Engineer: The target is a carrier domain-containing protein from Pseudomonas.

Target sequence: MGGAVCDVERQIIEVLSVFFSGHYKIELDYRLVEDLHVDSLEVVEIVMVLNERLCIELTGEMVAKWETVRDICYWVVFCKEEG

Starting minibinder: SMKERVKAFVRRKGPDWQRWFAPAIKEWLALAERRIREVEALPPSEDRRRRLRELRRKRQIYRELAAEQ

In silico complex, binder last:
Amino acid sequence: MGGAVCDVERQIIEVLSVFFSGHYKIELDYRLVEDLHVDSLEVVEIVMVLNERLCIELTGEMVAKWETVRDICYWVVFCKEEG
Amino acid sequence: SMKERVKAFVRRKGPDWQRWFAPAIKEWLALAERRIREVEALPPSEDRRRRLRELRRKRQIYRELAAEQ
């Protein structure tokens, strides 16, 4: 895949690493609830950071579809391409 | 605080975010209560005390949010 997608994935993993410092390496296949133990407040906080850092507008409808780190990457790319 | 920032964000963004947020709070409150029961069943330890303190703090935040919904 192109460099823009890899850069987005890297940035998302970087943001998540701040929230989940107990994990050695965050993988795209990690599930937010089952593996990272993300709660609803953390989801919103992550969204606020991503919106600001990447200049995008993630919606609740998009976020409702998040299950894995890869899903976050998908919807962020979707937002960048729509914008 | 995180709680207040999150509330302000959801209020500002409107119905789309509220449709996601309200059921998410209920789900996470139930999860927190289950996790507290699981951790309470463990032998006493420093880790156990730390985990319970964190979980109970989150449970209280979620209770407050749920009451406001």

Analyst: All structures and outcomes here are computed predictions, with no experimental confirmation.

Engineer: What happens if the binder's valine 6 goes to proline?

Analyst: Predicted affinity decreases sharply. Val6, in helix 1, rests against the target's Leu41 and Val44, while the mutant has no reliable bound arrangement. Proline lacks the backbone hydrogen a helix needs, so it probably distorts this stretch. The starting design remains the incumbent.

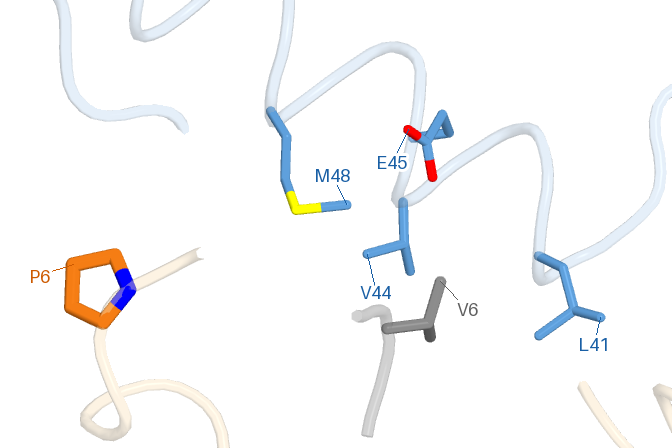
Valine 6 to proline, overlaid on the earlier pose, with the old side chain gray, the new one orange and target Leu41, Val44, Glu45 and Met48 blue. Each close-up shows one of several predicted models, with close polar atoms joined by dashes; the text follows the consensus of the predictions, so the two can differ.

Engineer: And arginine 35 to leucine, in helix 2?

Analyst: Predicted affinity increases, making this mutant the incumbent. Arg35 only grazes the target's Val33 and His37, and Leu35 makes no lasting contact, so the benefit looks indirect. Elsewhere, binder Ala24 gains a backbone hydrogen bond to target Ser40, and binder Tyr62 gains one to the backbone of target Leu41. Binder Trp28 loses its packing against target Val38 and Ser40.

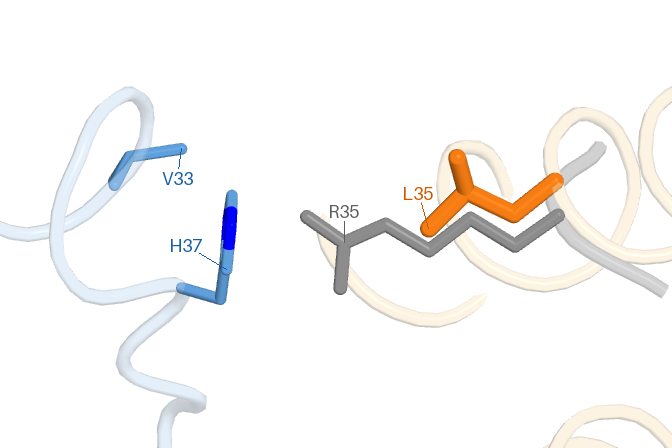
Arginine 35 to leucine, with target Val33 and His37.

Engineer: How about methionine 2 to histidine with tryptophan 17 to serine?

Analyst: There is a large decrease in predicted affinity. Met2, in helix 1, lies against target Leu41 and Glu45. Trp17, in helix 2, covers target Val47, Thr59, Gly60 and Val63 and hydrogen bonds to the Leu58 backbone. The mutant cannot be placed with confidence. Lost hydrophobic packing is a likely cause, though neither mutation can be blamed alone.

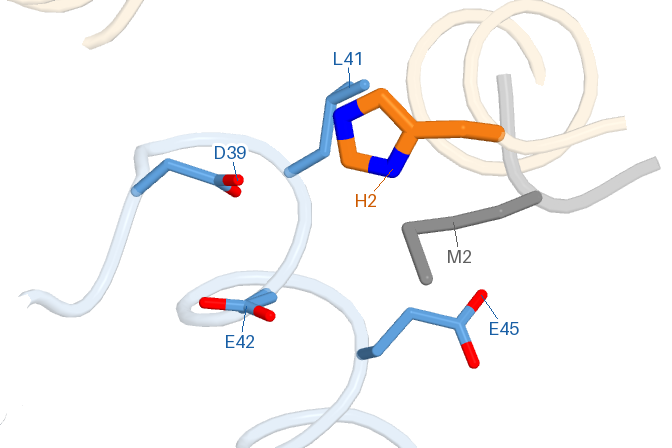
Methionine 2 to histidine, overlaid on the earlier pose, with target Leu41 and Glu45.

Engineer: What does tryptophan 28 to glycine do in helix 2?

Analyst: It increases predicted affinity, so Gly28 joins Leu35 in the incumbent. Trp28 leans on target Asp39, whereas glycine just brushes Ser40. Binder Lys58 gains packing against target Asp39 and a salt bridge to Glu42, although binder Phe21 and Leu65 lose their packing on target Leu41. The bulky ring may have crowded this polar patch.

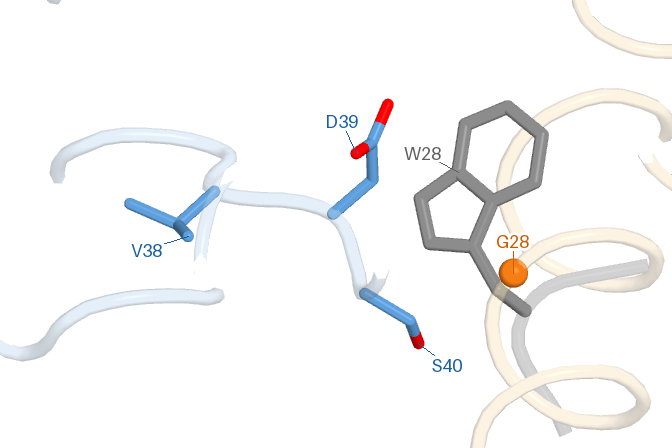
Tryptophan 28 to glycine, with target Val38, Asp39 and Ser40.

Engineer: And tryptophan 20 to serine, in the same helix?

Analyst: Predicted affinity decreases steeply. Trp20 spans the target's Ser40, Val43 and Val44 on one helix and Gly60, Val63 and Ala64 on another. With serine, no dependable complex emerges, presumably because a small polar group cannot cover that broad, mostly nonpolar surface.

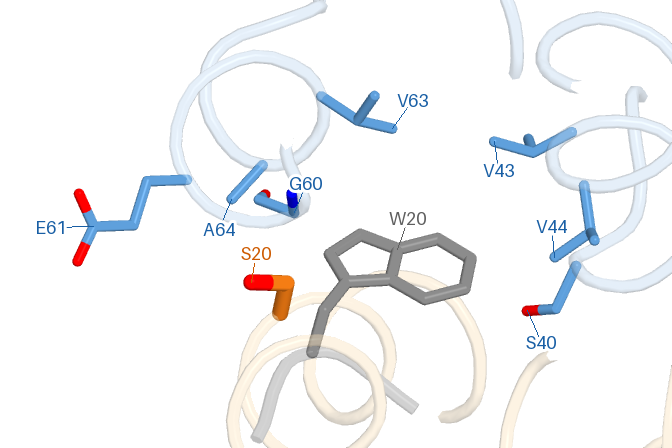
Tryptophan 20 to serine, with target Val43, Val44, Val63 and Ala64.

Engineer: In helix 3, what about lysine 58 to glutamate plus tyrosine 62 to phenylalanine?

Analyst: The pair greatly decreases predicted affinity. Lys58 forms salt bridges with target Asp39 and Glu42, while Tyr62 hydrogen bonds to target Asp39 and the backbone of Ser40 and Leu41. The mutant's placement is uncertain. Glutamate would put negative charge beside acidic residues, and phenylalanine lacks the bonding hydroxyl, so either or both could be responsible.

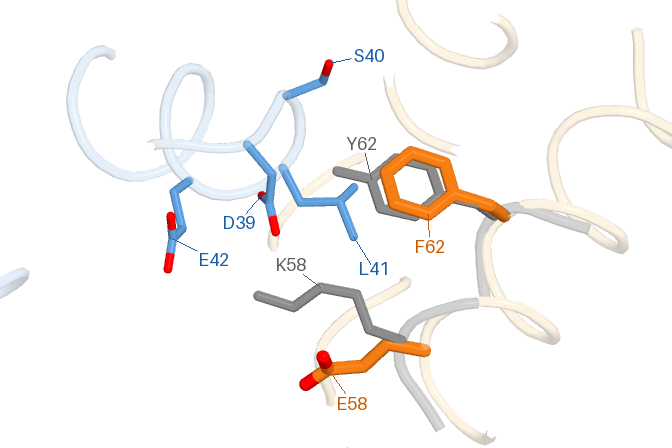
Lysine 58 to glutamate and tyrosine 62 to phenylalanine, overlaid on the earlier pose, with target Asp39, Ser40, Leu41 and Glu42.

Engineer: How does alanine 24 to histidine fare?

Analyst: Predicted affinity decreases. Ala24, in helix 2, hydrogen bonds through its backbone to target Ser40. Histidine presses against that serine instead, and binder Tyr62 loses its hydrogen bond to target Asp39 and its packing on Ser40. A larger side chain may hold the two surfaces apart.

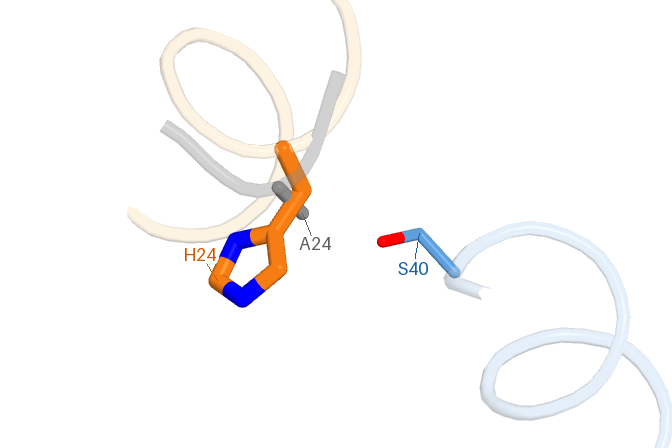
Alanine 24 to histidine, with target Ser40.

Engineer: Take tryptophan 20 to glutamate together with leucine 65 to phenylalanine.

Analyst: Predicted affinity decreases by a wide margin, and no convincing binding mode remains. Glutamate puts a charge where Trp20 covers the target's valines, while Leu65, in helix 3, only skims target Leu41 in the incumbent. The serine mutant suggests that losing Trp20 would be enough, but the effect of Phe65 is not isolated.

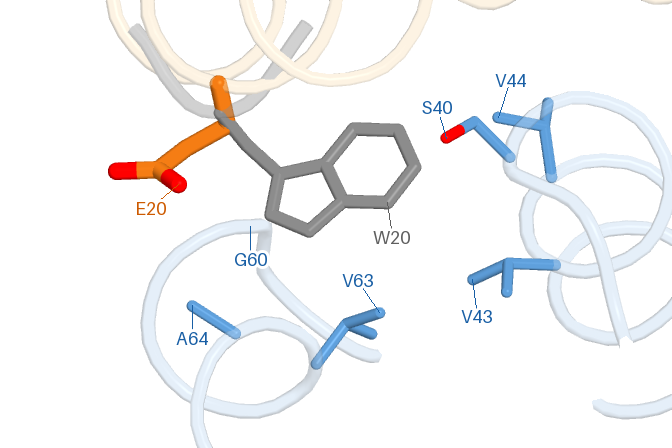
Tryptophan 20 to glutamate, with target Val43, Val44 and Val63.

Engineer: What about phenylalanine 9 to methionine, in helix 1?

Analyst: That brings a large decrease in predicted affinity. Phe9 sits against target Val44 and Met48, and the mutant has no well-defined position on the target. Methionine is also hydrophobic, which suggests that the flat, rigid ring matters here.

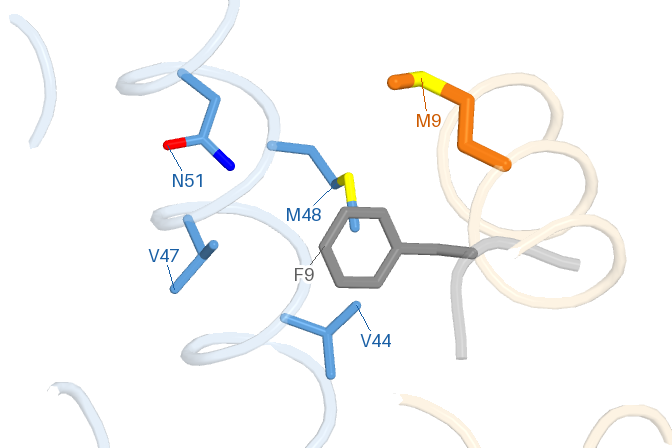
Phenylalanine 9 to methionine, with target Val44, Val47, Met48 and Asn51.

Engineer: And phenylalanine 9 to tyrosine?

Analyst: Predicted affinity is essentially unchanged. Tyrosine keeps the ring against target Val44 and Met48 and adds a hydrogen bond to Asn51. Meanwhile binder Trp17 loses its bond to the target's Leu58 backbone, and binder Lys58 its packing on target Asp39, perhaps offsetting the gain. The incumbent keeps Phe9.

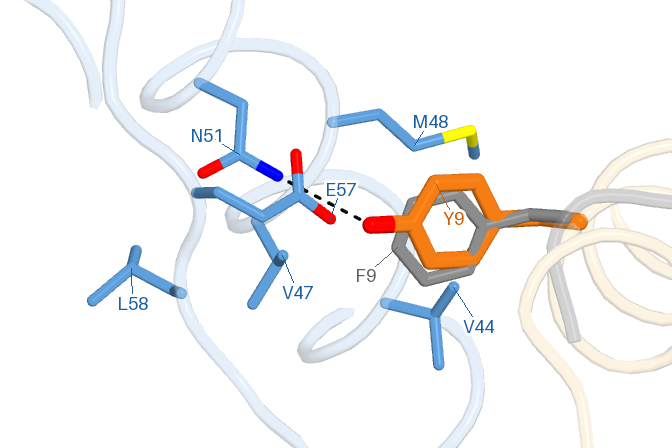
Phenylalanine 9 to tyrosine, with target Val44, Met48 and Asn51.

Engineer: What comes of tryptophan 20 to valine?

Analyst: Predicted affinity decreases heavily. Where Trp20 bridges two target helices, valine yields no trustworthy complex. Taken with serine and glutamate, this implies that being nonpolar is insufficient and that the site needs something of tryptophan's breadth.

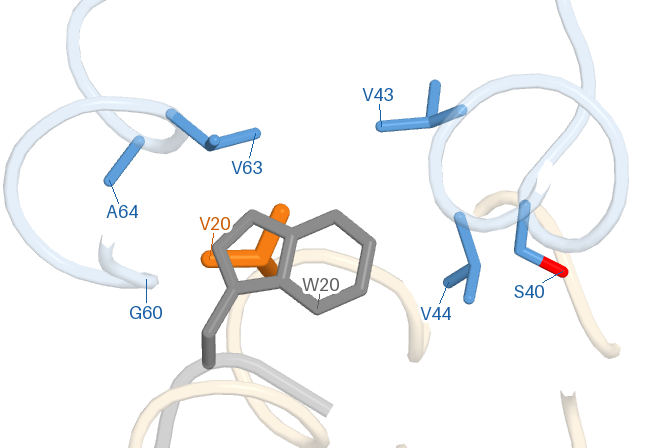
Tryptophan 20 to valine, with target Val43, Val44, Gly60 and Val63.

Engineer: Suppose we combine lysine 13 to glutamate with glutamate 27 to leucine.

Analyst: Predicted affinity holds about level, and neither mutation is kept. Lys13, in helix 1, forms a salt bridge with target Glu57, and Glu13 leaves like charges side by side. Position 27, in helix 2, makes no persistent contact either way. The bridge may be worth little, as is common for those exposed to water, though Leu27 could be compensating.

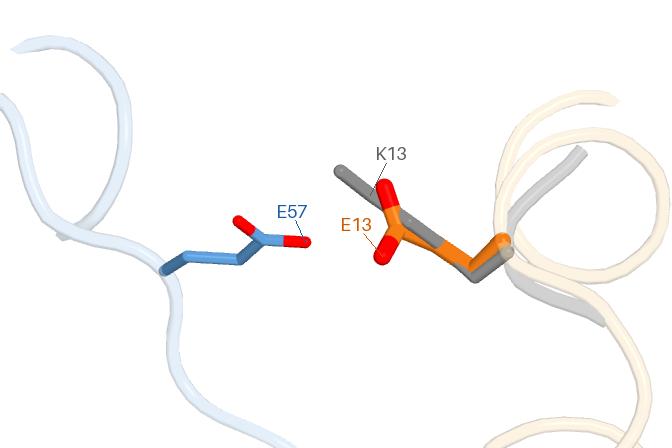
Lysine 13 to glutamate, with target Glu57.

Engineer: And isoleucine 25 to glutamine, in helix 2?

Analyst: Here predicted affinity decreases. Both side chains only graze target Ser40. Binder Tyr62 trades packing on that serine for a hydrogen bond, binder Phe21 gains contact with target Val44, and binder Asp16 loses contact with target Thr59. These shifts do not clearly explain the result.

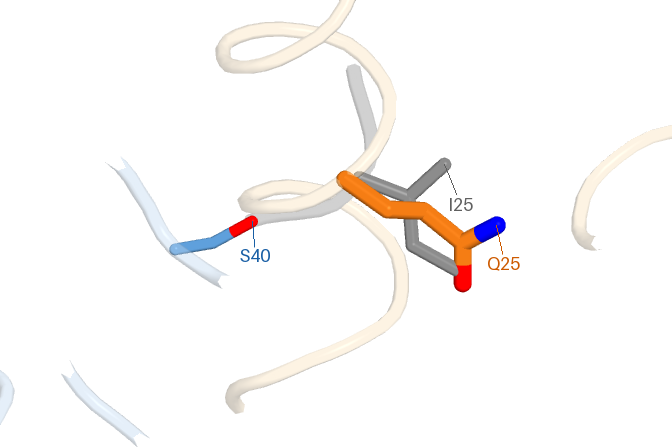
Isoleucine 25 to glutamine, with target Ser40.

Engineer: Back in helix 1, how does valine 6 to tryptophan do?

Analyst: It strongly decreases predicted affinity. Trp6 still meets target Leu41 and Val44 and also reaches Glu45, but binder Trp17 loses its hydrogen bond to the target's Leu58 backbone. The ring may be too large for a space that suits valine, so touching more of the target need not mean fitting it better.

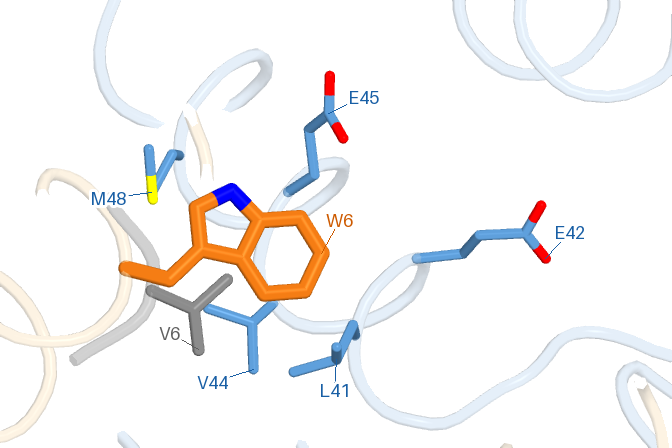
Valine 6 to tryptophan, with target Leu41, Val44 and Glu45.

Engineer: What about alanine 24 to glycine?

Analyst: A decrease in predicted affinity follows. The backbone hydrogen bond to target Ser40 survives, and binder Phe21 gains packing on target Ser40 and Val44. However, binder Tyr62 no longer rests on that serine, nor binder Asp16 on target Thr59. Glycine's flexibility may loosen helix 2 where alanine steadies it.

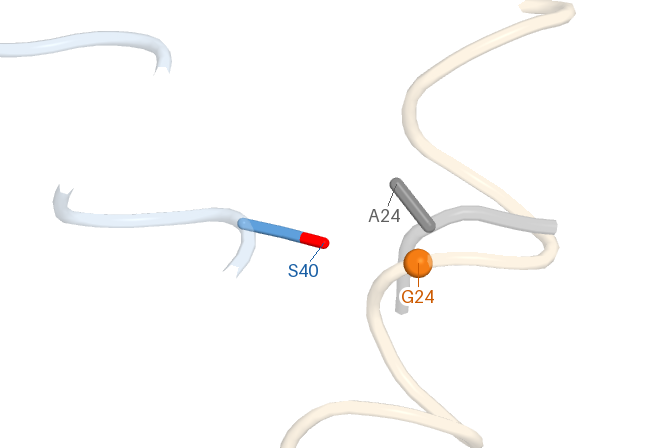
Alanine 24 to glycine, with target Ser40.

Engineer: And tryptophan 17 to tyrosine with leucine 31 to lysine, both in helix 2?

Analyst: Predicted affinity decreases substantially. Tyr17 keeps none of tryptophan's steady contacts around target Val47, Leu58 and Val63, and Lys31 gives up leucine's contact with target Asp39. Farther away, binder Arg5 loses its salt bridge to target Glu45. Both mutants lacking Trp17 fare badly, which hints at its importance, but each carries a second mutation.

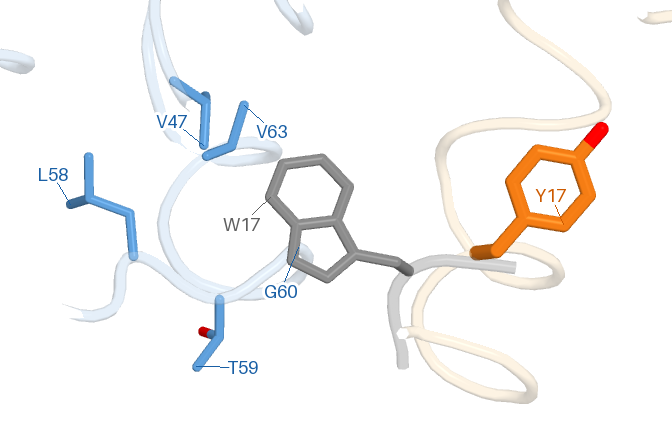
Tryptophan 17 to tyrosine, with target Val47, Leu58, Thr59, Gly60 and Val63.

Engineer: What is the effect of alanine 24 to valine?

Analyst: Predicted affinity decreases sharply. Like histidine, valine replaces the backbone hydrogen bond to target Ser40 with packing, and binder Tyr62 loses its bond to target Asp39. Binder Trp20 also comes away from target Gly60. Alanine seems to suit this spot by being both small and helix-friendly, a combination that histidine, glycine and valine all lack.

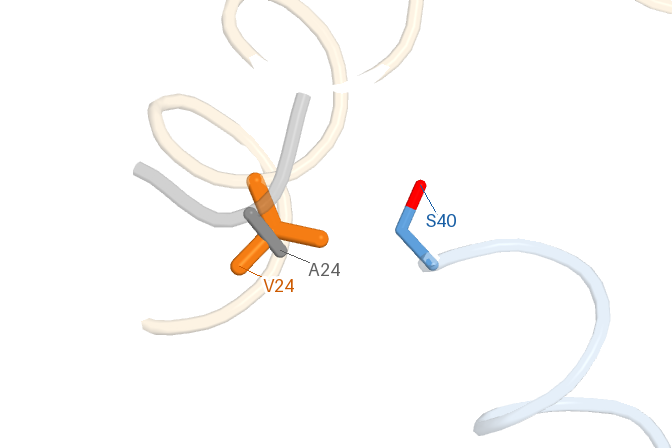
Alanine 24 to valine, with target Ser40.

Engineer: How about valine 6 to leucine plus isoleucine 61 to valine?

Analyst: Together they cause a large decrease in predicted affinity. Val6 contacts target Leu41 and Val44, and Ile61, from helix 3, meets the same leucine. The mutant has no reliable placement. These conservative mutations may upset a close fit around target Leu41, though their effects cannot be separated.

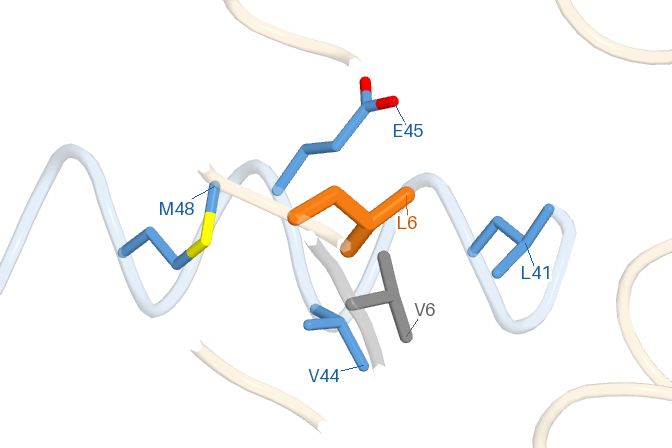
Valine 6 to leucine, overlaid on the earlier pose, with target Leu41 and Val44.

Engineer: And glycine 28 to aspartate with leucine 42 to alanine?

Analyst: Predicted affinity increases, and both mutations enter the incumbent. Gly28 hardly reaches target Ser40, whereas Asp28 nestles against target Asp39 and Ser40 and hydrogen bonds to the serine's side chain and backbone. Binder Phe21 and Leu65 also gain packing. This may outweigh the like charge near target Asp39 and the loss of that residue's salt bridge with binder Lys58. Binder position 42, in a loop, has no steady contact before or after, but a contribution from it cannot be excluded.

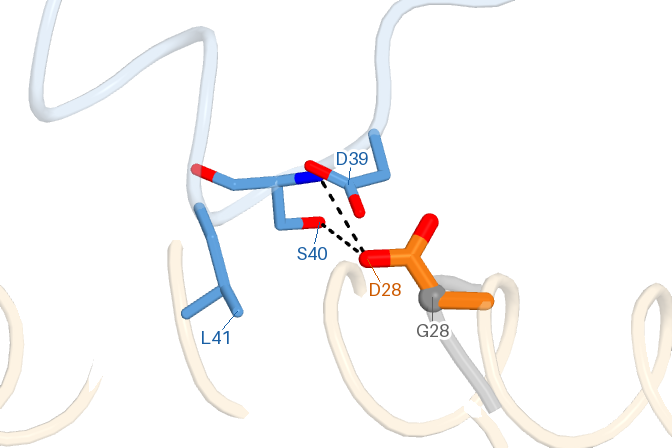
Glycine 28 to aspartate, with target Asp39, Ser40 and Leu41.

Engineer: Which design is best overall?

Analyst: That mutant, whose predicted affinity is far above the starting design's and whose interface is modelled with confidence. Its net mutations are tryptophan 28 to aspartate, arginine 35 to leucine and leucine 42 to alanine.

Final sequence: SMKERVKAFVRRKGPDWQRWFAPAIKEDLALAERLIREVEAAPPSEDRRRRLRELRRKRQIYRELAAEQ

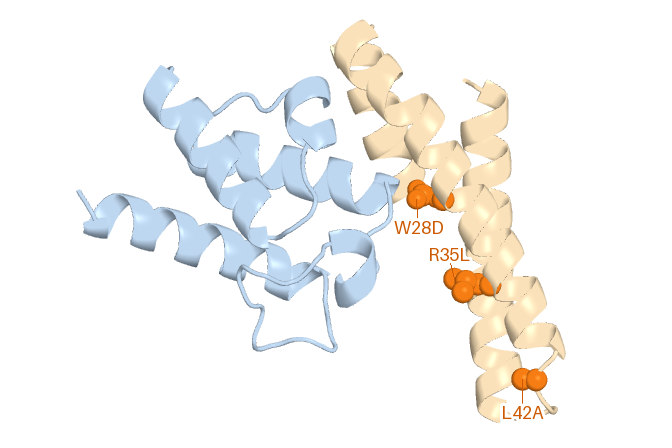
The final complex, with the target pale blue, the binder pale orange and side chains that differ from the start as orange spheres.

Engineer: So what does this target want from a binder?

Analyst: The predictions favor closely fitted hydrophobic cover for the target's Leu41, Val43, Val44, Val47, Met48 and Val63. On the binder, that means tryptophan at 20, a phenylalanine or tyrosine ring at 9, compact valine at 6 and probably tryptophan at 17.

Around target Asp39 and Ser40, they favor a close approach with hydrogen bonds: alanine at binder position 24, a small residue such as aspartate at 28, and probably tyrosine at 62, though the evidence for both Asp28 and Tyr62 comes from paired mutations. Leucine at binder position 35 appears to help indirectly, while the salt bridge from binder Lys13 looks dispensable.

They disfavor shrinking the binder's Trp20, removing the ring at 9, putting proline or a bulky residue at 6, placing glutamine at 25, and making position 24 either larger or more flexible.